# Replacing interface residues in a minibinder for an archease protein

## The starting design

The starting design is a 91-residue minibinder that rests its second and third helices against a eukaryotic Archease domain-containing protein.

Target sequence: MAGDDSLRDRYEFLDHTADVQIHAWGDNLSEAFESAAVAMTAYITDINRIEIKLKEVIEVESEDLKGLLYRYLDEILFLFNAEPYLLSKRVRILEFKKVKDTGDSCDEKYYIKAECYGESFSIDKHPQGTEIKAITYSAMRIVDDPNKHEVYFIVDI

Starting binder: NEEEAGKELLEIYLKAGVITEKEKKRLLSQIEGYFKEPTAERLERAAKFYKRLSKKLSPEYKEEARRLAEIFIGYLAKKGKILKEQEAKAQ

The predicted pose of the binder on its target:
Amino acid sequence: MAGDDSLRDRYEFLDHTADVQIHAWGDNLSEAFESAAVAMTAYITDINRIEIKLKEVIEVESEDLKGLLYRYLDEILFLFNAEPYLLSKRVRILEFKKVKDTGDSCDEKYYIKAECYGESFSIDKHPQGTEIKAITYSAMRIVDDPNKHEVYFIVDI
Amino acid sequence: NEEEAGKELLEIYLKAGVITEKEKKRLLSQIEGYFKEPTAERLERAAKFYKRLSKKLSPEYKEEARRLAEIFIGYLAKKGKILKEQEAKAQ
């Protein structure tokens, strides 16, 4: 029992929340962000079972694009986790721009105003997929080249 | 009272950065609805949401929130269960 194997019994790997990486794209950066939100909803449930019956407006700000993507996705997740429990089948970004910071900073801020369309989650209608616990900055990547507009992000599940 | 405990809990969530000012505003309105128009489903789903939100708190904010969360979230869960039994009997 002792000898060369003594350290092999002194550790274990515990169950842990799995992460998933989402890759989304579009014809411009706004569409890539819209696709990212729809991908998140498609991971949560069968998106084909969602009907468009209501709309929620969101507005988010951040000092950089990664923070903007984080806050944008987190706000959509918030609408799903609290009333009205919205499954965002379609997202339309109305404004995606840099704005003047009104605080003590002279730096620019990024801003999104978007409309989220869908319906409230119902256990009788929408099959439950995996719960998304949080948006993360882990491996977050935004590609905004003339012909390539993509985002990558990891969600905790 | 339980409603005020919920509103105070939101201040801790905001200070901890778990919610934004806009999210707090939405949640304040919903908290009022929990007491004015309670249903079993509404309160049970709310309890789940607030439990999840409290899990995001760092240890020091969890301690600051502990009593308020017990009062508010405990109320939502308990009242939701009572209403569920009442709704079943009304059928």
């Amino acid at each position: 029992m002792a000898g060369d194997d003594s350290l092999r019994d002194r550790y274990e790997f515990l169950d842990h929340t799995a992460d998933v990486q989402i890759h989304a794209w579009g014809d411009n950066l706004s569409e890539a962000f819209e696709s990212a939100a729809v991908a998140m909803t498609a991971y949560i449930t069968d998106i084909n079972r969602i009907e468009i019956k209501l709309k929620e407006v969101i507005e988010v700000e951040s000092e950089d694009l990664k923070g903007l993507l984080y806050r944008y996705l987190d706000e959509i997740l918030f609408l799903f986790n609290a009333e009205p429990y919205l499954l965002s089948k379609r997202v339309r970004i109305l404004e995606f721009k840099k704005v003047k910071d009104t605080g003590d900073s002279c730096d620019e801020k990024y801003y999104i105003k978007a409309e989220c369309y869908g319906e409230s989650f119902s256990i009788d209608k929408h099959p439950q997929g995996t719960e998304i616990k949080a948006i993360t900055y882990s491996a977050m990547r935004i590609v905004d080249d003339p012909n390539k507009h993509e985002v990558y992000f990891i969600v905790d599940i | 009272n339980e409603e005020e405990a919920g509103k105070e809990l939101l201040e801790i969530y905001l200070k901890a950065g778990v919610i934004t000012e806009k999210e707090k505003k939405r949640l304040l309105s919903q908290i009022e609805g929990y007491f004015k128009e309670p249903t079993a489903e509404r309160l049970e789903r709310a309890a789940k949401f607030y439990k999840r939100l409290s899990k995001k708190l760092s240890p020091e904010y969890k301690e600051e929130a502990r009593r308020l969360a017990e009062i508010f979230i405990g109320y939502l869960a308990k009242k939701g269960k009572i209403l569920k039994e009442q709704e079943a009997k009304a059928q």

Every structure and change in binding here comes from a computational model, and none is measured.

On binder helix 2, Glu23 and Leu27 lie against target Phe78, with Glu23 also near the target's acidic Asp74 and Glu75. Binder Arg26 forms a salt bridge, a pairing of opposite charges, with target Glu56 and hydrogen-bonds to the backbone of target Val57. Binder Gln30 bonds to the backbone of target Glu83.

On binder helix 3, Arg42 pairs with target Glu83, Arg45 leans on target Tyr85, Phe49 covers target Phe78, Asn81 and Ala82, and Arg52 reaches target Asn81 and Glu131.

Each round makes replacements in the working design, meaning the best binder so far.

## Round 1: Gln30→Ile, Arg42→Leu, Arg45→Lys, Arg52→Glu

This variant ranks far worse than the start, and the model cannot place it reliably. Isoleucine and leucine cannot reproduce the polar contacts with target Glu83, while the new glutamate would face another acid, target Glu131. Either problem could contribute, as could the shorter lysine beside target Tyr85.

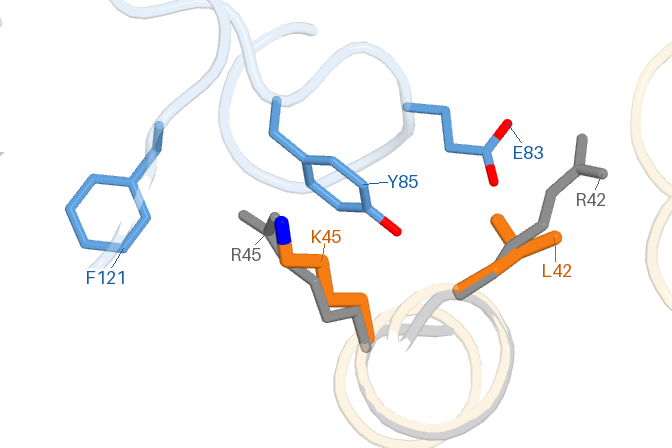
Arg45→Lys and Arg42→Leu overlaid on the earlier pose near target Glu83, Tyr85 and Phe121, with old side chains gray, new ones orange and target residues blue. Dashes in these pictures mark polar contacts in a single prediction; the text follows the consensus of the predictions, so the two can differ.

## Round 2: Thr20→Tyr, Gln30→Lys, Arg42→Tyr, Lys56→Tyr

Predicted affinity falls sharply, and no dependable pose emerges. Binder Thr20 and Lys56 only graze the target to begin with, whereas Gln30 and Arg42 both hold target Glu83. Disturbing that hold is a plausible cause, though three bulky rings may also be hard to accommodate.

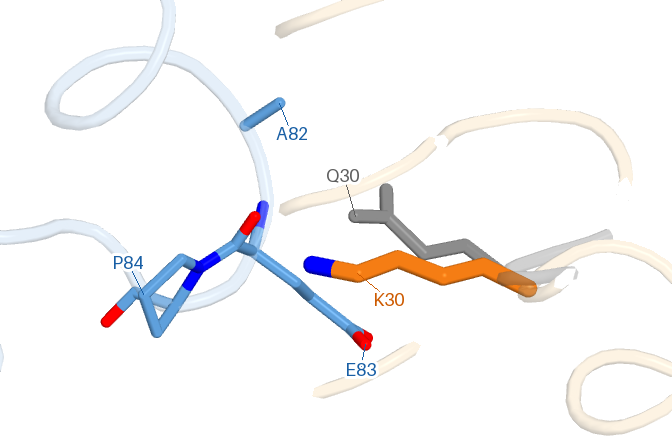
Gln30→Lys overlaid on the earlier pose, with target Ala82, Glu83 and Pro84.

## Round 3: Arg52→Gln, Glu60→Ala

The pair underperforms badly in silico, leaving the binder's position uncertain. Neutral glutamine cannot keep the salt bridge to target Glu131, which may matter in this version of the interface. Binder Glu60 has no lasting target contact to lose.

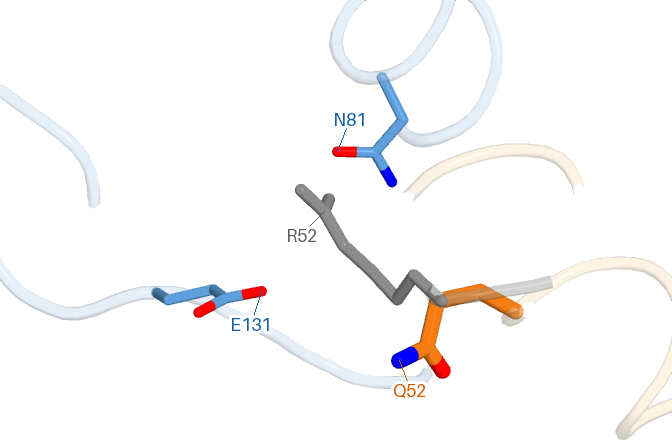
Arg52→Gln beside target Asn81 and Glu131.

## Round 4: Lys22→Gly, Glu23→Met, Arg26→Gln, Phe49→Tyr

By the model, this design is much less likely to bind, and it has no settled pose. Methionine removes an acid from an acidic neighborhood, but glutamine gives up the salt bridge to target Glu56. Glycine, with its flexible backbone, may also loosen binder helix 2.

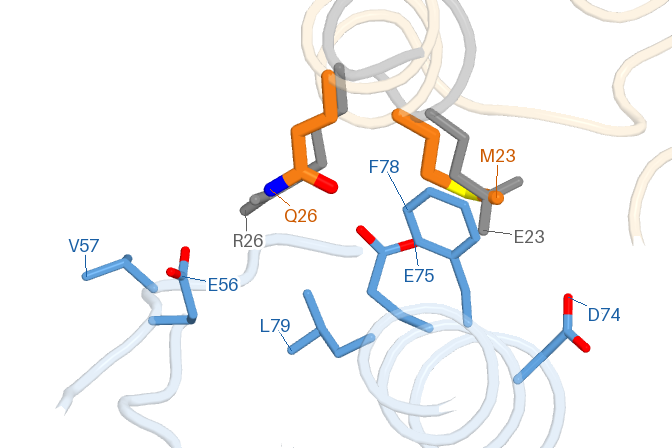
Arg26→Gln and Glu23→Met with target Glu56, Asp74, Glu75 and Phe78.

## Round 5: Arg26→Leu, Arg52→Lys

The result ranks far worse, so the start remains the working design. Without a trustworthy pose, chemistry is the only guide. Leucine cannot pair with target Glu56, and lysine, although still positive, may not span target Asn81 and Glu131 as arginine's forked tip does.

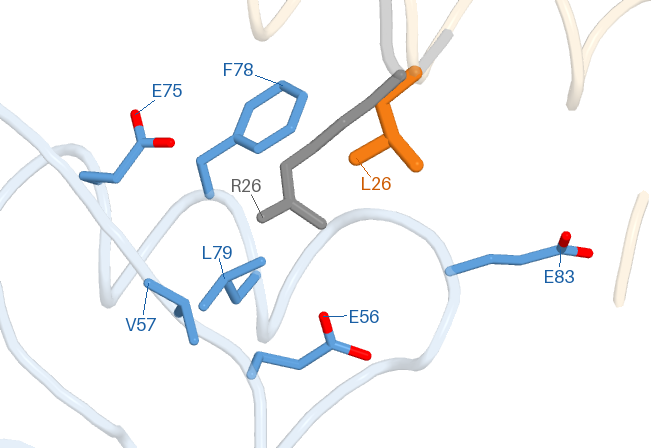
Arg26→Leu with target Glu56, Val57, Phe78 and Glu83.

## Round 6: Glu23→Arg, Gln30→Asn, Phe49→Leu, Arg52→Gln

This combination outperforms the start in silico, and all four replacements enter the working design. Binder Arg23 still lies on target Phe78 but now forms salt bridges with target Asp74 and Glu75. Turning repulsion into attraction is an appealing explanation, although no variant isolates it.

Binder Asn30 preserves the contacts with target Glu83, and the smaller Leu49 keeps target Asn81 and Ala82 while releasing Phe78. Binder Gln52 only brushes the surface, but binder Lys48 takes over the bridge to target Glu131, perhaps explaining why a replacement from round 3 is tolerated here. Binder Arg26 gains a hydrogen bond to the backbone of target Glu83, and binder Arg45 moves its bond from the target backbone at Phe121 to Phe80.

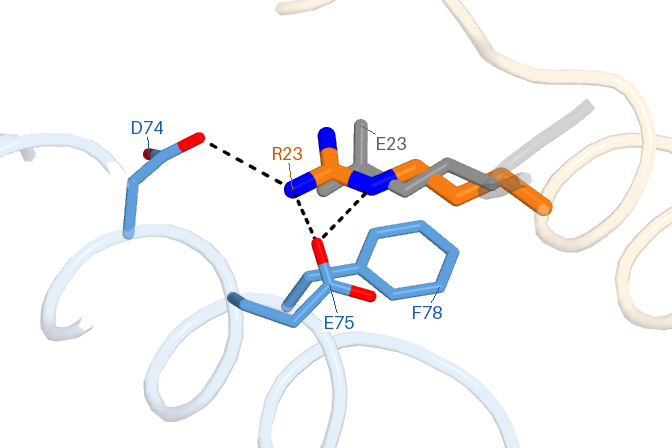
Glu23→Arg beside target Asp74, Glu75 and Phe78.

## Round 7: Arg26→Ile, Leu27→Met, Tyr34→Phe, Arg42→Lys

Predicted affinity drops far below that of the new working design, and the binder shifts. Its Ile26 and Met27 both touch target Phe78, Lys42 settles on target Tyr85, and Phe34 stays peripheral. The salt bridges to target Glu56 and Glu83 disappear, and fresh packing elsewhere apparently cannot make up for them.

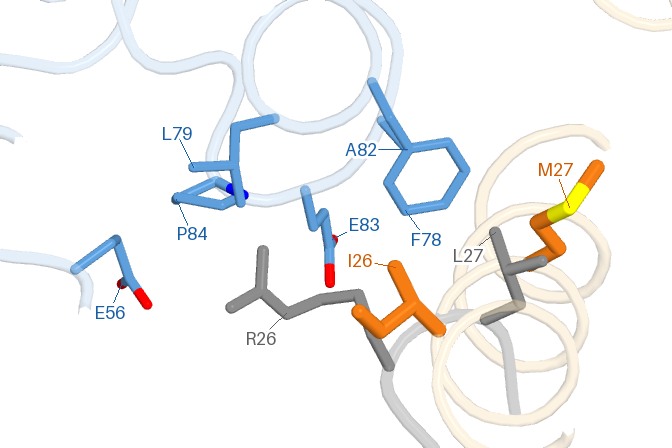
Arg26→Ile and Leu27→Met with target Glu56, Phe78 and Glu83.

## Round 8: Leu27→Phe, Leu49→Glu

These two replacements rank far worse and yield no convincing complex. Phenylalanine may crowd target Phe78, while glutamate puts a charge where leucine fits against target Asn81 and Ala82. Burying a charge without a partner is generally costly, because it must shed its surrounding water.

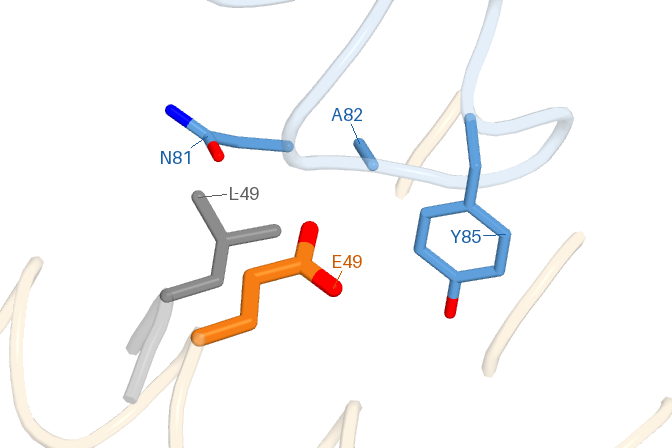
Leu49→Glu with target Asn81, Ala82 and Tyr85.

## Round 9: Leu27→Lys, Arg42→Gly

Binding becomes much less likely according to the model, which finds no reliable arrangement. Lysine brings charge to the nonpolar contact with target Phe78, and glycine deletes the side chain that pairs with target Glu83. Their effects cannot be separated.

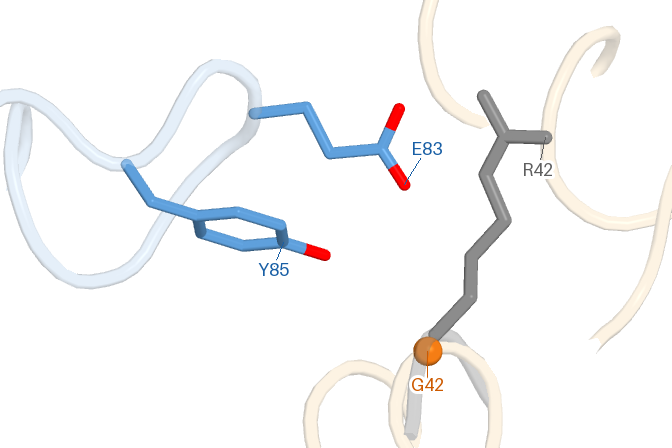
Arg42→Gly overlaid on the earlier pose, with target Glu83 and Tyr85.

## Round 10: Lys56→Arg, Glu60→Ala

Predicted affinity rises substantially, and both replacements join the working design. Where lysine hardly reaches target Asp74, binder Arg56 forms a salt bridge, probably helped by its longer reach and broader charged tip. Binder Arg26 also gains packing against target Phe78, and binder Gln52 against target Lys133.

Binder Ala60, like the glutamate before it, has no persistent target contact. The contacts therefore point toward Arg56, but an indirect contribution from alanine remains possible.

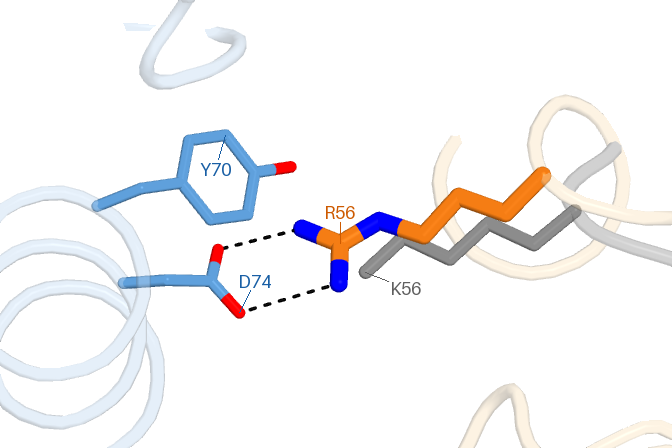
Lys56→Arg beside target Tyr70 and Asp74.

## Round 11: Glu41→Gly, Arg42→Tyr

Against the updated working design, this variant underperforms heavily in silico and cannot be placed with confidence. Tyrosine lacks the charge to pair with target Glu83. Binder Glu41 only skims target Phe121 and Ile123, but glycine there could weaken helix 3.

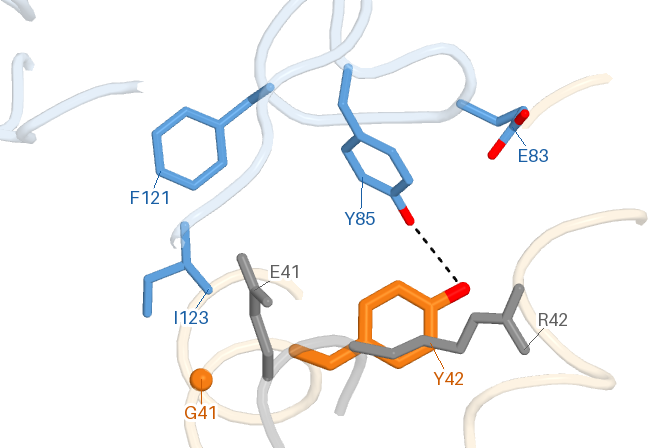
Arg42→Tyr and Glu41→Gly with target Glu83, Tyr85, Phe121 and Ile123.

## Round 12: Arg23→His, Arg26→Ala, Leu27→Met, Tyr34→Gln

The set ranks far worse. Binder His23 hydrogen-bonds to target Glu75 but loses arginine's salt bridges, and Ala26 no longer holds the target at all. Binder Met27 still meets target Phe78, and Gln34 remains marginal, so the lost arginine contacts seem the likeliest cause.

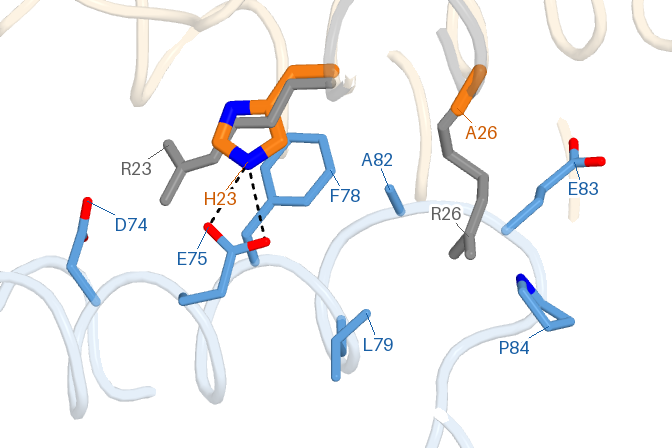
Arg23→His and Arg26→Ala with target Asp74, Glu75, Phe78 and Glu83.

## Round 13: Arg26→His, Leu49→Gln

A steep fall in predicted affinity follows. Binder His26 keeps the contacts with target Phe78 and Glu83 but not the bridge to Glu56, suggesting that charge matters here beyond packing. Binder Gln49 retains only target Ala82. The losses also spread, as binder Lys22, Arg45 and Lys48 give up their bonds to target Val57, Phe80 and Glu131, respectively, although Arg45 regains target Phe121.

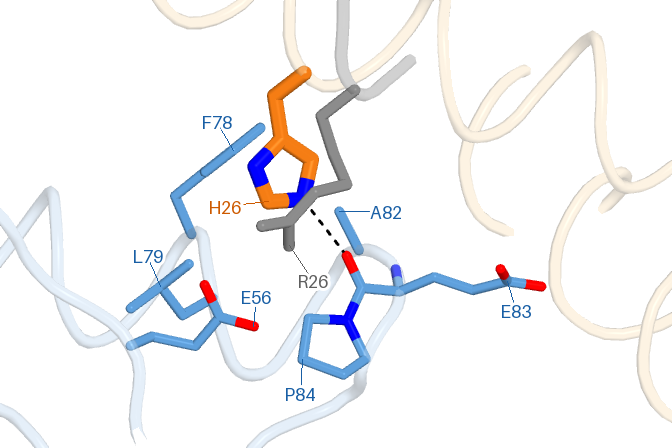
Arg26→His with target Glu56, Phe78 and Glu83.

## Round 14: Arg42→Ala, Arg45→Ser

Shortening both arginines makes binding far less likely by the model, with no clear pose. Alanine cannot bridge to target Glu83, and serine is probably too short to reach target Phe80 and Tyr85.

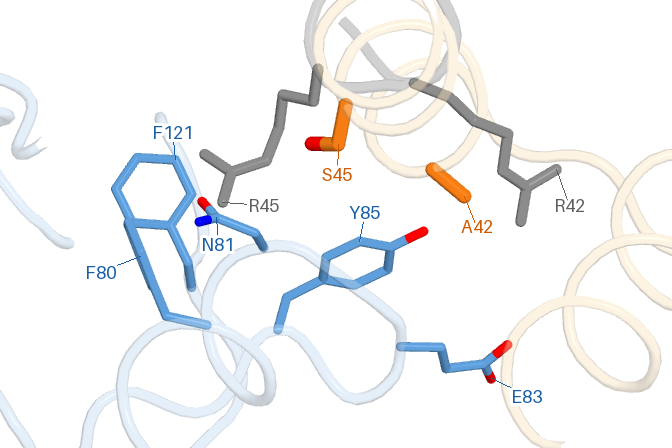
Arg45→Ser and Arg42→Ala with target Phe80, Glu83 and Tyr85.

## Round 15: Arg23→His, Leu27→Ile, Arg42→Leu, Arg56→Gln

In silico, this design underperforms by a wide margin, and its placement is unresolved. It removes the arginines serving target Asp74, Glu75 and Glu83 all at once. That could account for the result, leaving little to infer about isoleucine.

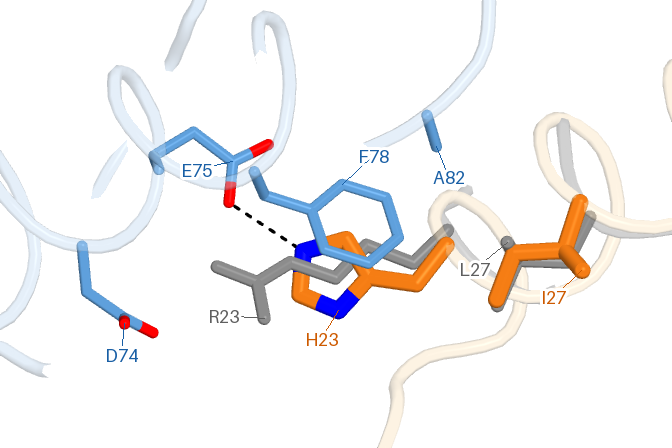
Arg23→His and Leu27→Ile with target Asp74, Glu75, Phe78 and Ala82.

## Round 16: Arg23→Asp, Lys48→Arg, Leu49→Tyr, Arg56→Gln

The ranking is much worse, and no credible pose is found. Aspartate would return negative charge to the vicinity of target Asp74 and Glu75, just as glutamine withdraws the other positive partner of Asp74. Any effects at binder positions 48 and 49 are obscured.

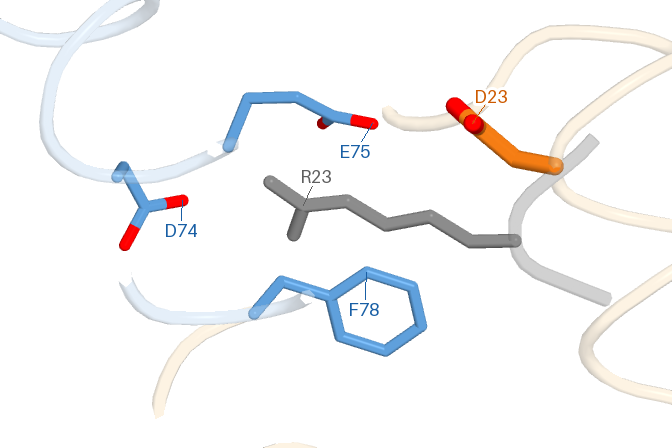
Arg23→Asp beside target Asp74, Glu75 and Phe78.

## Round 17: Arg23→Tyr, Arg45→Tyr, Leu49→Tyr, Arg56→Ala

Predicted affinity falls a long way, and the model settles on no binding position. The salt bridges to target Asp74 and Glu75 lose their arginines, and rigid rings may fit poorly along the target surface from Phe80 to Tyr85.

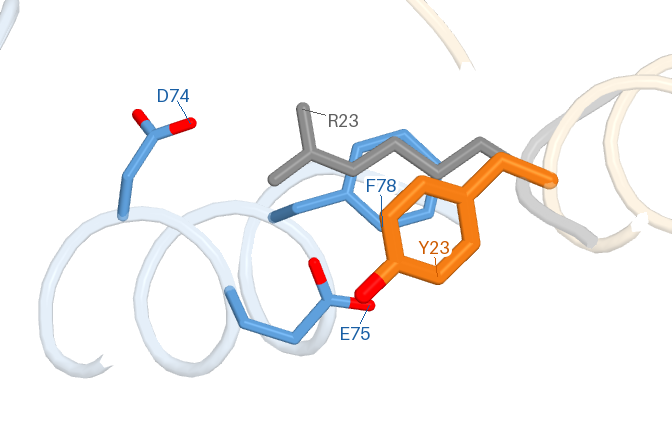
Arg23→Tyr overlaid on the earlier pose, with target Asp74, Glu75 and Phe78.

## The final design

The working design from round 10 is the best overall, ranking far better than the start with a confidently predicted interface. It carries Glu23→Arg, Gln30→Asn, Phe49→Leu, Arg52→Gln, Lys56→Arg and Glu60→Ala.

Final binder: NEEEAGKELLEIYLKAGVITEKRKKRLLSNIEGYFKEPTAERLERAAKLYKQLSKRLSPAYKEEARRLAEIFIGYLAKKGKILKEQEAKAQ

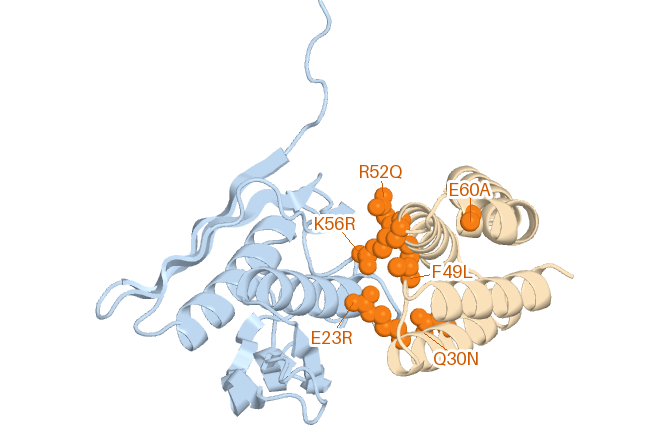
The final complex, with the target pale blue, the binder pale orange and side chains that differ from the start as orange spheres.

## What this target wants

The predictions favor long, positive side chains facing the target's acids. Binder Arg23 serves target Asp74 and Glu75, with Arg56 also reaching Asp74. Binder Arg26, Arg42 and Lys48 pair with target Glu56, Glu83 and Glu131, respectively.

Between these charges, the favored design has medium-sized nonpolar side chains, with binder Leu27 on target Phe78 and binder Leu49 on target Asn81 and Ala82. Hydrogen-bond donors complete the fit, as binder Lys22, Asn30 and Arg45 reach the target backbone at Val57, Glu83 and Phe80.

The predictions argue against an acid at binder position 23, extra bulk or charge in place of the two leucines, and glycine in the contacting helices. Every variant that replaces binder Arg26, Arg42 or Arg45 ranks far worse. Because replacements always come in groups, these preferences are better supported as a pattern than as rules for single residues.